The target is a response regulator from Variovorax.

Target sequence: DAVPPEPPQFAPAPLAGLRCLVVDDDPAILEGTRTLLAQWGCQVDCVTTGAEAIARLGGGGVRYDAVLCDLQLAGDDDGVNVLDAAKRLQPDALAVLVSGATGPDVLQRLRQGGVMLLTKPVAPAKLRALLTTRRQVAAS

Starting minibinder sequence: DRPYTIESVIREFKKRGFKDPVAIQRMGDREFVMFESPDKTVYLVNIYEENGKSKLRIFRFRDNQ

Structure prediction before any mutation:
């Protein structure tokens, strides 16, 4: 059936109270992302390494609504591995991979599902839309 | 009424000039399809069932300059 051409536009769902984990080894990116999410009322934890991200996900203290992780992390880990761990440790959290570019091998790894891709530079509208999916499920 | 599906939503949006969706996701018992228009407006379509009826909810997002 047809989608109405101009359905009533709802105000964006409020994001206040969503708990987000942001993982990026670049402090400027972390600060920019944190500021944006905080403007929407999210509670944000920022870490710079995959190991600390995994420790927070598995430590039993915080349940996250969303995990945003850069594909390219310093050292021996990458964002796909962190988000695979997030899917195992906190399966209700929205898992988002942030990347400047993706090749076929990264896309193939994502085909198993459960991880959303955002390309850099991160458009606020896309990020807000993704977080709204989590809010819609939680509000049910 | 026919139930809404991811396929029917995509078909209708493409009929109106949208390209392929930028994201498709299932989360819980809900399905989501995201489209971006050429002017960078983002549409998030939530497909769900309530009281035995198939429903849509559509959100619109724009970057505030």
């Amino acid at each position: 059936d047809a989608v109405p051409p101009e359905p009533p536009q709802f105000a964006p769902a409020p994001l206040a109270g969503l708990r987000c984990l942001v993982v990026d080894d670049d402090p400027a990116i972390l600060e920019g992302t944190r500021t944006l999410l905080a403007q929407w009322g999210c509670q944000v934890d920022c870490v710079t390494t995959g190991a600390e991200a995994i420790a927070r996900l598995g430590g039993g203290g915080v349940r996250y609504d969303a995990v945003l992780c850069d594909l390219q992390l310093a050292g021996d880990d990458d964002g796909v591995n962190v988000l695979d761990a997030a899917k195992r440790l906190q399966p209700d959290a929205l898992a988002v991979l942030v990347s400047g570019a993706t090749g076929p091998d990264v896309l193939q790894r994502l085909r198993q599902g459960g991880v959303m891709l955002l390309t850099k530079p991160v458009a606020p509208a896309k990020l807000r839309a993704l977080l709204t999916t989590r809010r819609q499920v939680a509000a049910s | 009424d026919r139930p809404y599906t991811i396929e029917s939503v995509i078909r209708e949006f493409k009929k109106r000039g949208f390209k392929d969706p930028v994201a498709i996701q299932r989360m819980g018992d809900r399905e989501f399809v995201m489209f971006e228009s050429p002017d960078k407006t983002v549409y998030l379509v939530n497909i769900y069932e309530e009281n035995g009826k198939s429903k849509l909810r559509i959100f619109r997002f724009r970057d505030n300059q």

None of these binders has been made or assayed, so every structure and binding effect is a prediction.

## Candidate 1

The loop substitutions Lys19Pro and Arg62Thr give a predicted gain. Position 19 has no stable contact before or after, and position 62 only grazes target Ala125, so the contacts do not explain it. This candidate becomes the reference, the running best on which new substitutions are made and judged.

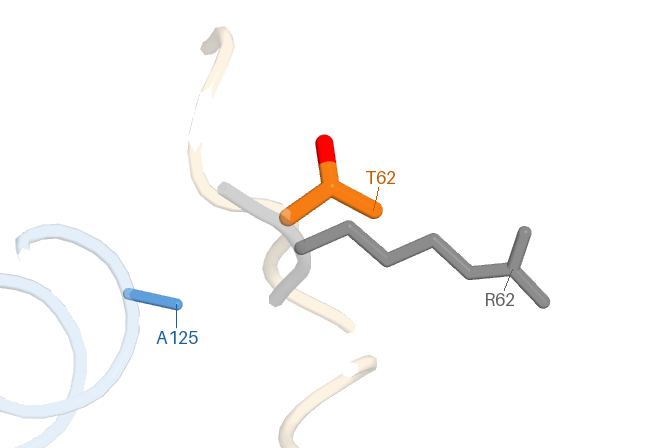
Arg62Thr beside target Ala125, with the old side chain gray, the new one orange and the target blue. These views use one predicted model apiece and draw its polar contacts as dashes; only those that persist from model to model count as bonds in the text.

## Candidate 2

Met27Arg, Arg30Phe and Thr41Ile, on strands 1, 2 and 3, leave predicted affinity about level. Arg27 hydrogen-bonds to the backbone of target Asp92 but brings its positive charge near target Arg134. Phe30 rests against target Val137 and Ser140, while position 41 stays unengaged. Benefits and costs may cancel, and the reference stands.

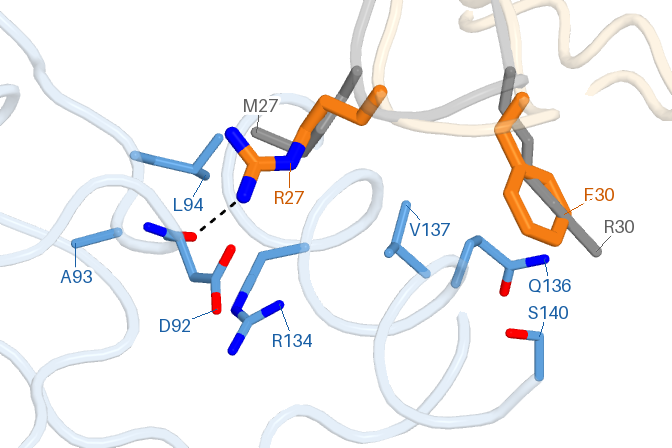
Met27Arg and Arg30Phe with target Asp92, Arg134, Val137 and Ser140.

## Candidate 3

With Pro38Phe and Asp63Tyr, both in loops, the candidate ranks lower and is dropped. Asp63 lies against target Pro124 and hydrogen-bonds to the Ala125 backbone, whereas neither new ring finds a lasting partner. A small polar group probably suits this end of the target helix better.

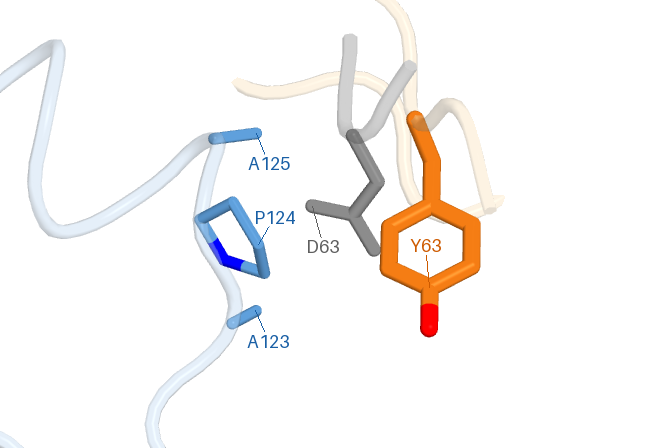
Asp63Tyr with target Ala123, Pro124 and Ala125.

## Candidate 4

The calculation disfavors Gln25Arg on strand 1 combined with Phe61Tyr on strand 4. Position 25 exchanges its hydrogen bond to target Thr133 for contact with Leu94. Tyr61 hydrogen-bonds to target Thr132 but leaves Pro12. Either the charge or the hydroxyl may fit these largely nonpolar surroundings poorly, and neither is kept.

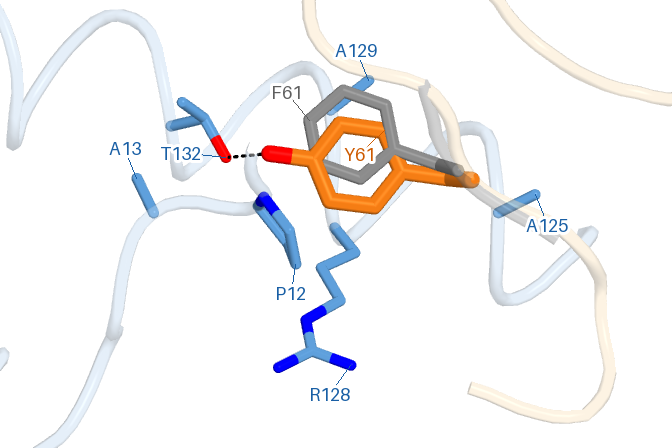
Phe61Tyr among target Pro12, Ala125, Arg128, Ala129 and Thr132.

## Candidate 5

Arg57Met and Phe61Leu, both on strand 4, bring a large predicted loss. In the reference, Arg57 contacts target Phe10 and Gln136, and Phe61 lies among target Pro12, Ala125, Arg128, Ala129 and Thr132. Leucine may underfill that site, but the candidate cannot be placed reliably, so its contacts are unknown.

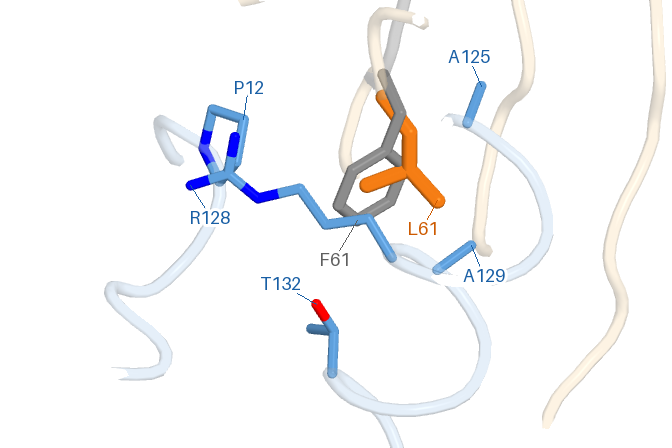
Phe61Leu, overlaid on the reference pose, with target Pro12, Arg128, Ala129 and Thr132.

## Candidate 6

Predicted affinity falls sharply with Arg57Trp and the C-terminal Gln65His. Trp57 keeps neither arginine's packing against target Phe10 nor its hydrogen bond to Gln136, and position 65 loses its backbone hydrogen bond to target Arg128. The binder helix also loses contacts with target Val3 and Pro5, suggesting a wider disturbance.

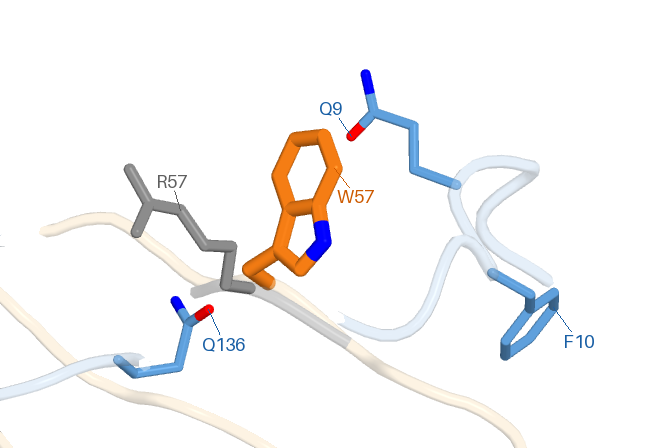
Arg57Trp with target Gln9, Phe10 and Gln136.

## Candidate 7

When Ala23Met on strand 1 accompanies Met27Arg and Arg30Phe, the modelled interaction gets stronger. Alanine scarcely reaches target Met116, while methionine covers both Met116 and Leu130. Arg27 hydrogen-bonds to the target backbone at Pro91 and Asp92, and Phe30 again meets target Val137 and Ser140. Comparison with candidate 2 points to the added hydrophobic packing of Met23, although Thr41Ile also differs. All three enter the reference.

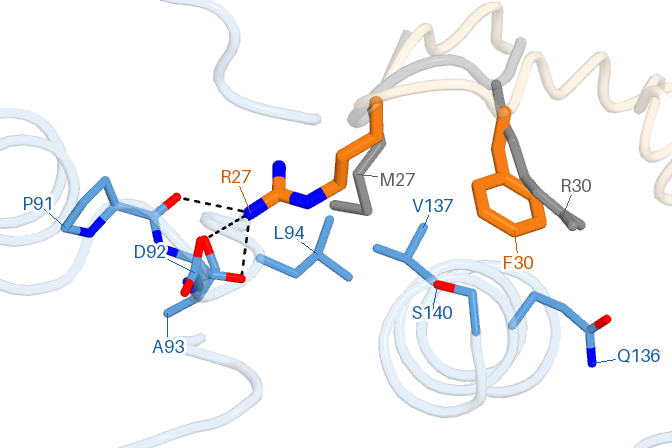
Met27Arg and Arg30Phe with target Pro91, Asp92, Val137 and Ser140.

## Candidate 8

Leu56Met on strand 4 and Gln65Asn make little difference to the ranking and are not retained. Met56 settles against target Glu6, and the Asn65 backbone bonds to target Arg128. Binder Arg16 loses its hydrogen bond to the backbone of target Pro5, perhaps offsetting these additions.

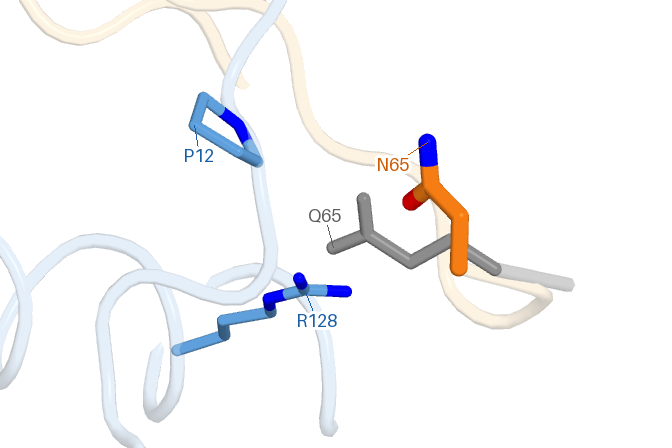
Gln65Asn with target Pro12 and Arg128.

## Candidate 9

Gln25Ile alone raises predicted affinity and is carried forward. Isoleucine gives up the hydrogen bond to target Thr133, keeps contact with Met116 and adds Leu130, joining binder Met23 on that patch. Contacts also change elsewhere, but nonpolar packing appears to be worth more here than the hydrogen bond.

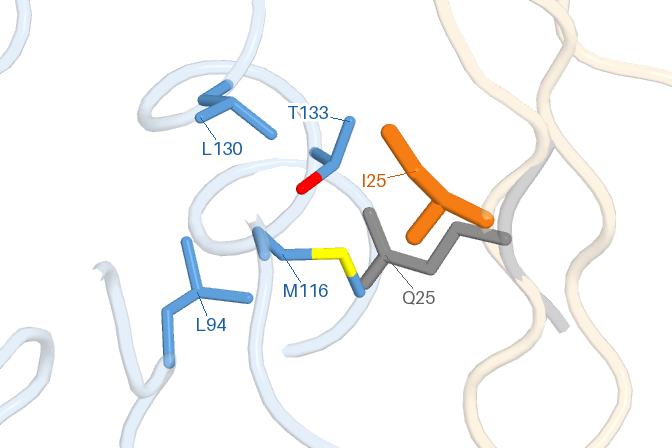
Gln25Ile with target Leu94, Met116, Leu130 and Thr133.

## Candidate 10

Ile25Ser, together with Leu44Val on strand 3, makes the modelled interaction much weaker. Ser25 no longer reaches target Leu130, and Val44 retains target Thr133 but loses Ala129 and Thr132. The binder shifts on the target, plausibly because the shorter side chains leave gaps in the hydrophobic center.

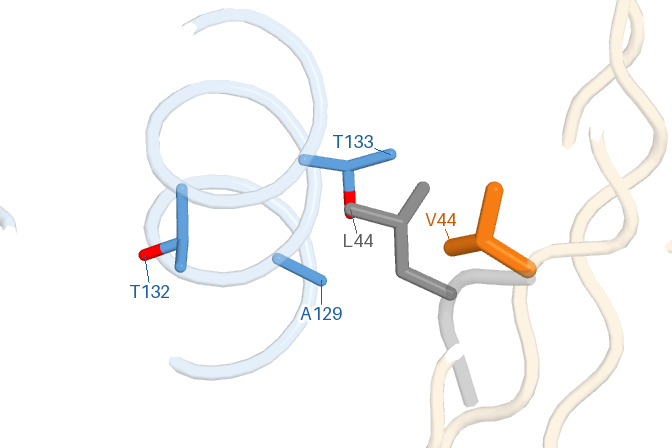
Leu44Val with target Ala129, Thr132 and Thr133.

## Candidate 11

Arg57Glu is roughly neutral in the calculation and is not adopted. In the current reference, Arg57 only brushes target Gln9 and Gln136, and glutamate does the same. Tolerance of this reversal suggests that charge matters little here.

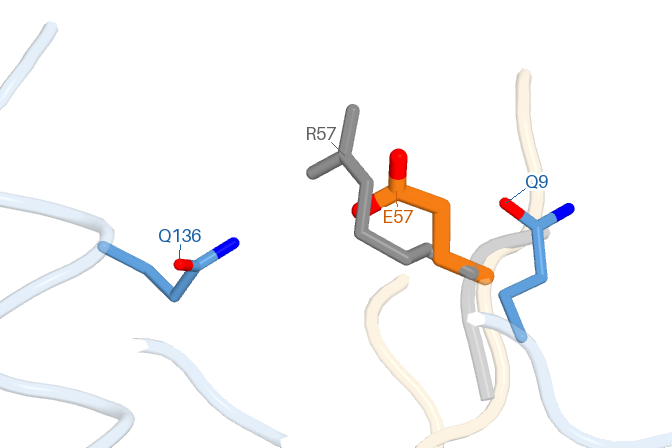
Arg57Glu with target Gln9 and Gln136.

## Candidate 12

Phe18Ile, in a loop, and Phe30His leave the ranking essentially unchanged, so the reference remains. Ile18 loses the packing against target Ala2, Val3 and Pro4, which may therefore be dispensable. His30 stays against target Val137 and hydrogen-bonds to Ser140, a reasonable fit for this partly polar edge.

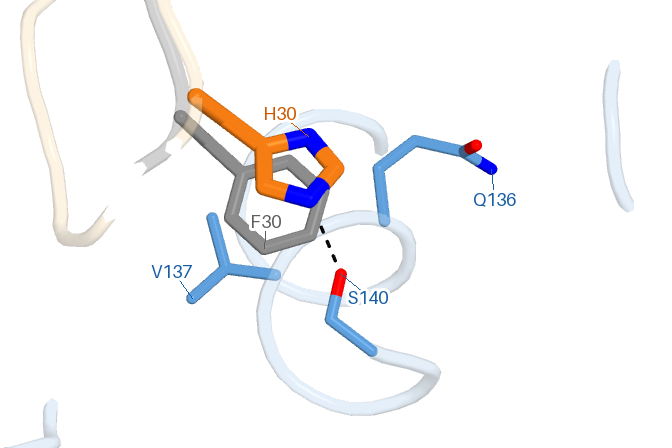
Phe30His with target Gln136, Val137 and Ser140.

## Candidate 13

Predicted affinity holds about steady with Arg16Ala in the binder helix. Alanine loses arginine's contacts with target Val3, Pro4 and Pro5, while binder Tyr43 and Ile58 pick up target Phe10. The target's N-terminal loop may rearrange to compensate. The reference keeps Arg16.

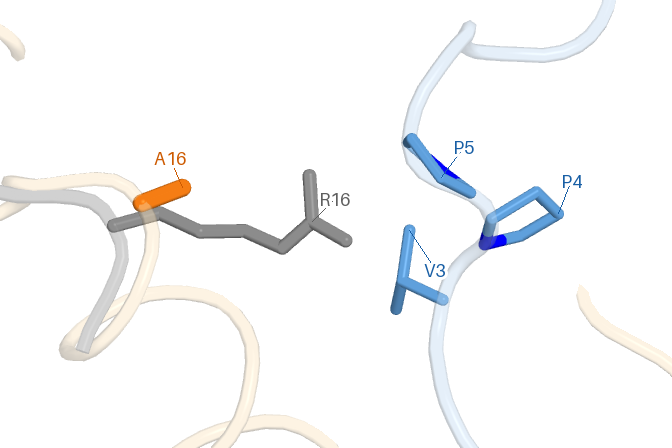
Arg16Ala with target Val3, Pro4 and Pro5.

## Candidate 14

Phe32His on strand 2 and Tyr43Trp on strand 3 rank far lower. Phe32 spans target Thr133, Gln136 and Val137, whereas the smaller, more polar histidine holds only Thr133. Trp43 loses tyrosine's contact with target Pro4. Poorer coverage of the target helix is a plausible cause, though the effects cannot be separated.

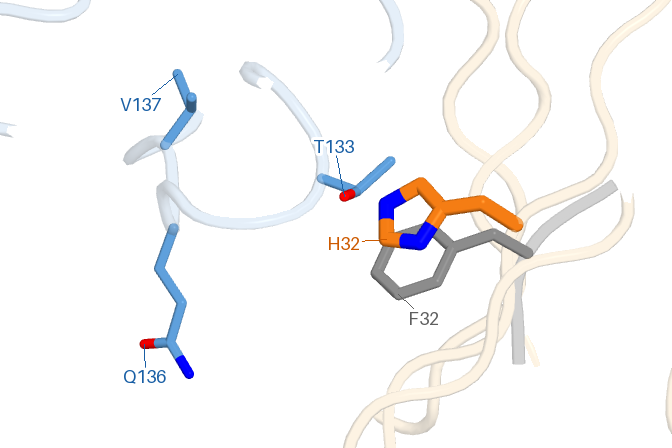
Phe32His with target Thr133, Gln136 and Val137.

## Candidate 15

Met34Val on strand 2, paired with Phe61Leu, is strongly disfavored by the calculation. Both smaller residues retain only target Ala129: position 34 loses target Lys126 and Leu130, and position 61 loses target Ala125, Arg128 and Thr132. The salt bridge from binder Glu36 to target Lys126 also disappears, suggesting that central packing supports neighboring polar contacts.

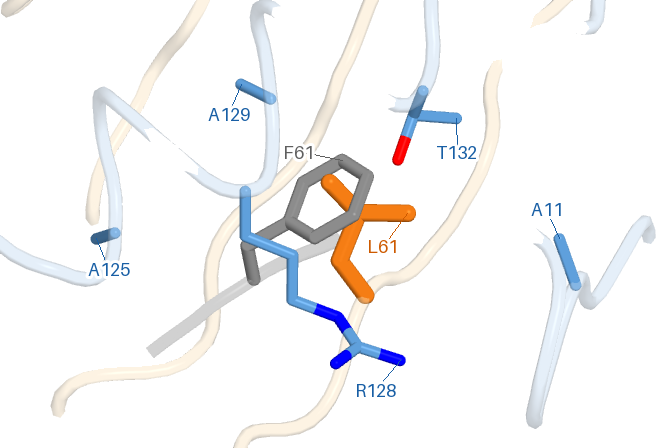
Phe61Leu with target Ala125, Arg128, Ala129 and Thr132.

## Candidate 16

Phe30Tyr, Pro38Glu and Leu44Glu produce a large predicted loss. Tyr30 loses target Ser140, Glu38 finds no stable partner, and Glu44 keeps target Ala129 but not Thr132 or Thr133. Burying a carboxylate at position 44 is probably costly, although that substitution is not tested alone.

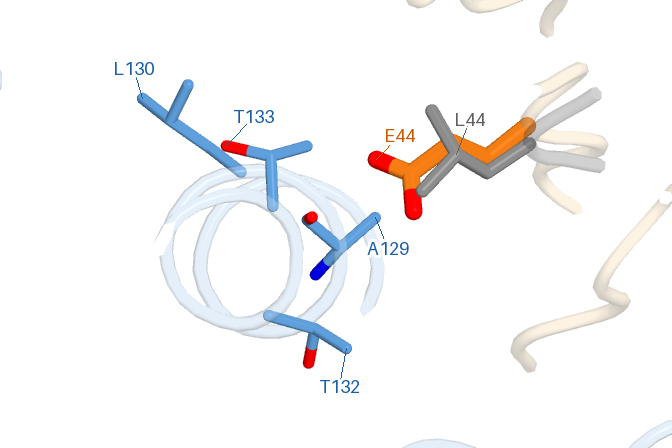
Leu44Glu with target Ala129, Leu130, Thr132 and Thr133.

## Candidate 17

With Phe59Trp on strand 4 and Asp63Asn, predicted affinity rises, and both are kept. The larger ring maintains contact with target Phe10 and Gln136 while exchanging Pro12 for Thr132. Asn63 leaves target Pro124 but preserves the hydrogen bond to the Ala125 backbone. The backbone of binder Ile58 gains hydrogen bonds to target Gln9 and Phe10, which may also contribute.

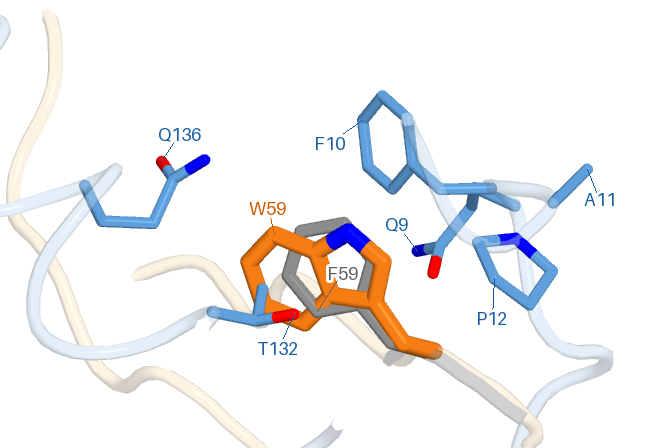
Phe59Trp with target Phe10, Pro12, Thr132 and Gln136.

## Candidate 18

Phe32Ser and Phe61Tyr greatly weaken the modelled interaction. Ser32 loses target Val137 and only skims Thr133 and Gln136. Tyr61 retains phenylalanine's partners, adds target Ala11 and hydrogen-bonds to Thr132. The contacts implicate the missing ring at position 32, but tyrosine also features in the predicted loss of candidate 4 and may share responsibility.

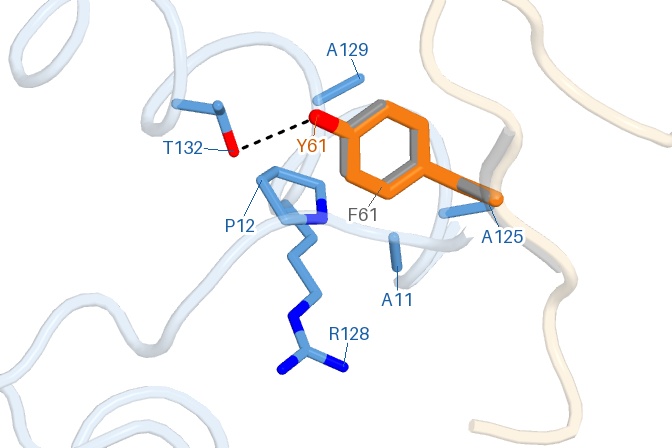
Phe61Tyr with target Ala11, Pro12, Arg128, Ala129 and Thr132.

## The final design

Candidate 17 is the best overall, ranking far above the start with a confidently predicted interface. It carries Lys19Pro, Ala23Met, Gln25Ile, Met27Arg, Arg30Phe, Phe59Trp, Arg62Thr and Asp63Asn.

Final sequence: DRPYTIESVIREFKKRGFPDPVMIIRRGDFEFVMFESPDKTVYLVNIYEENGKSKLRIWRFTNNQ

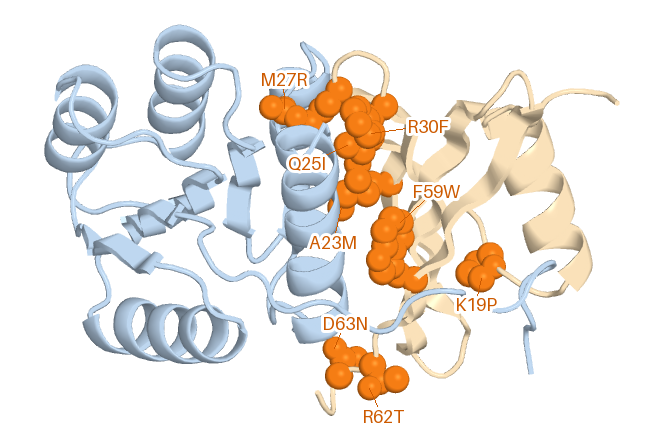
The final complex, with the target pale blue, the binder pale orange and side chains that differ from the start as orange spheres.

The predictions favor a hydrophobic sheet face laid along the target helix from Pro124 to Val137. Binder positions 23 and 25 suit sizeable nonpolar residues covering target Met116 and Leu130. Binder Phe32, Met34, Leu44 and Phe61 appear to form the center, with Trp59 bridging the helix and target Phe10, although this evidence comes from combined substitutions.

At the rim, the favored designs have a small hydrogen-bonding residue at binder position 63, Glu36 opposite target Lys126 and a ring at position 30 against target Val137. Binder positions 16 and 18 tolerate smaller residues, and position 57 accepts either charge, though tryptophan and methionine there occur only in much lower-ranked candidates. Above all, the predictions argue against shrinking the central side chains or making them polar or charged.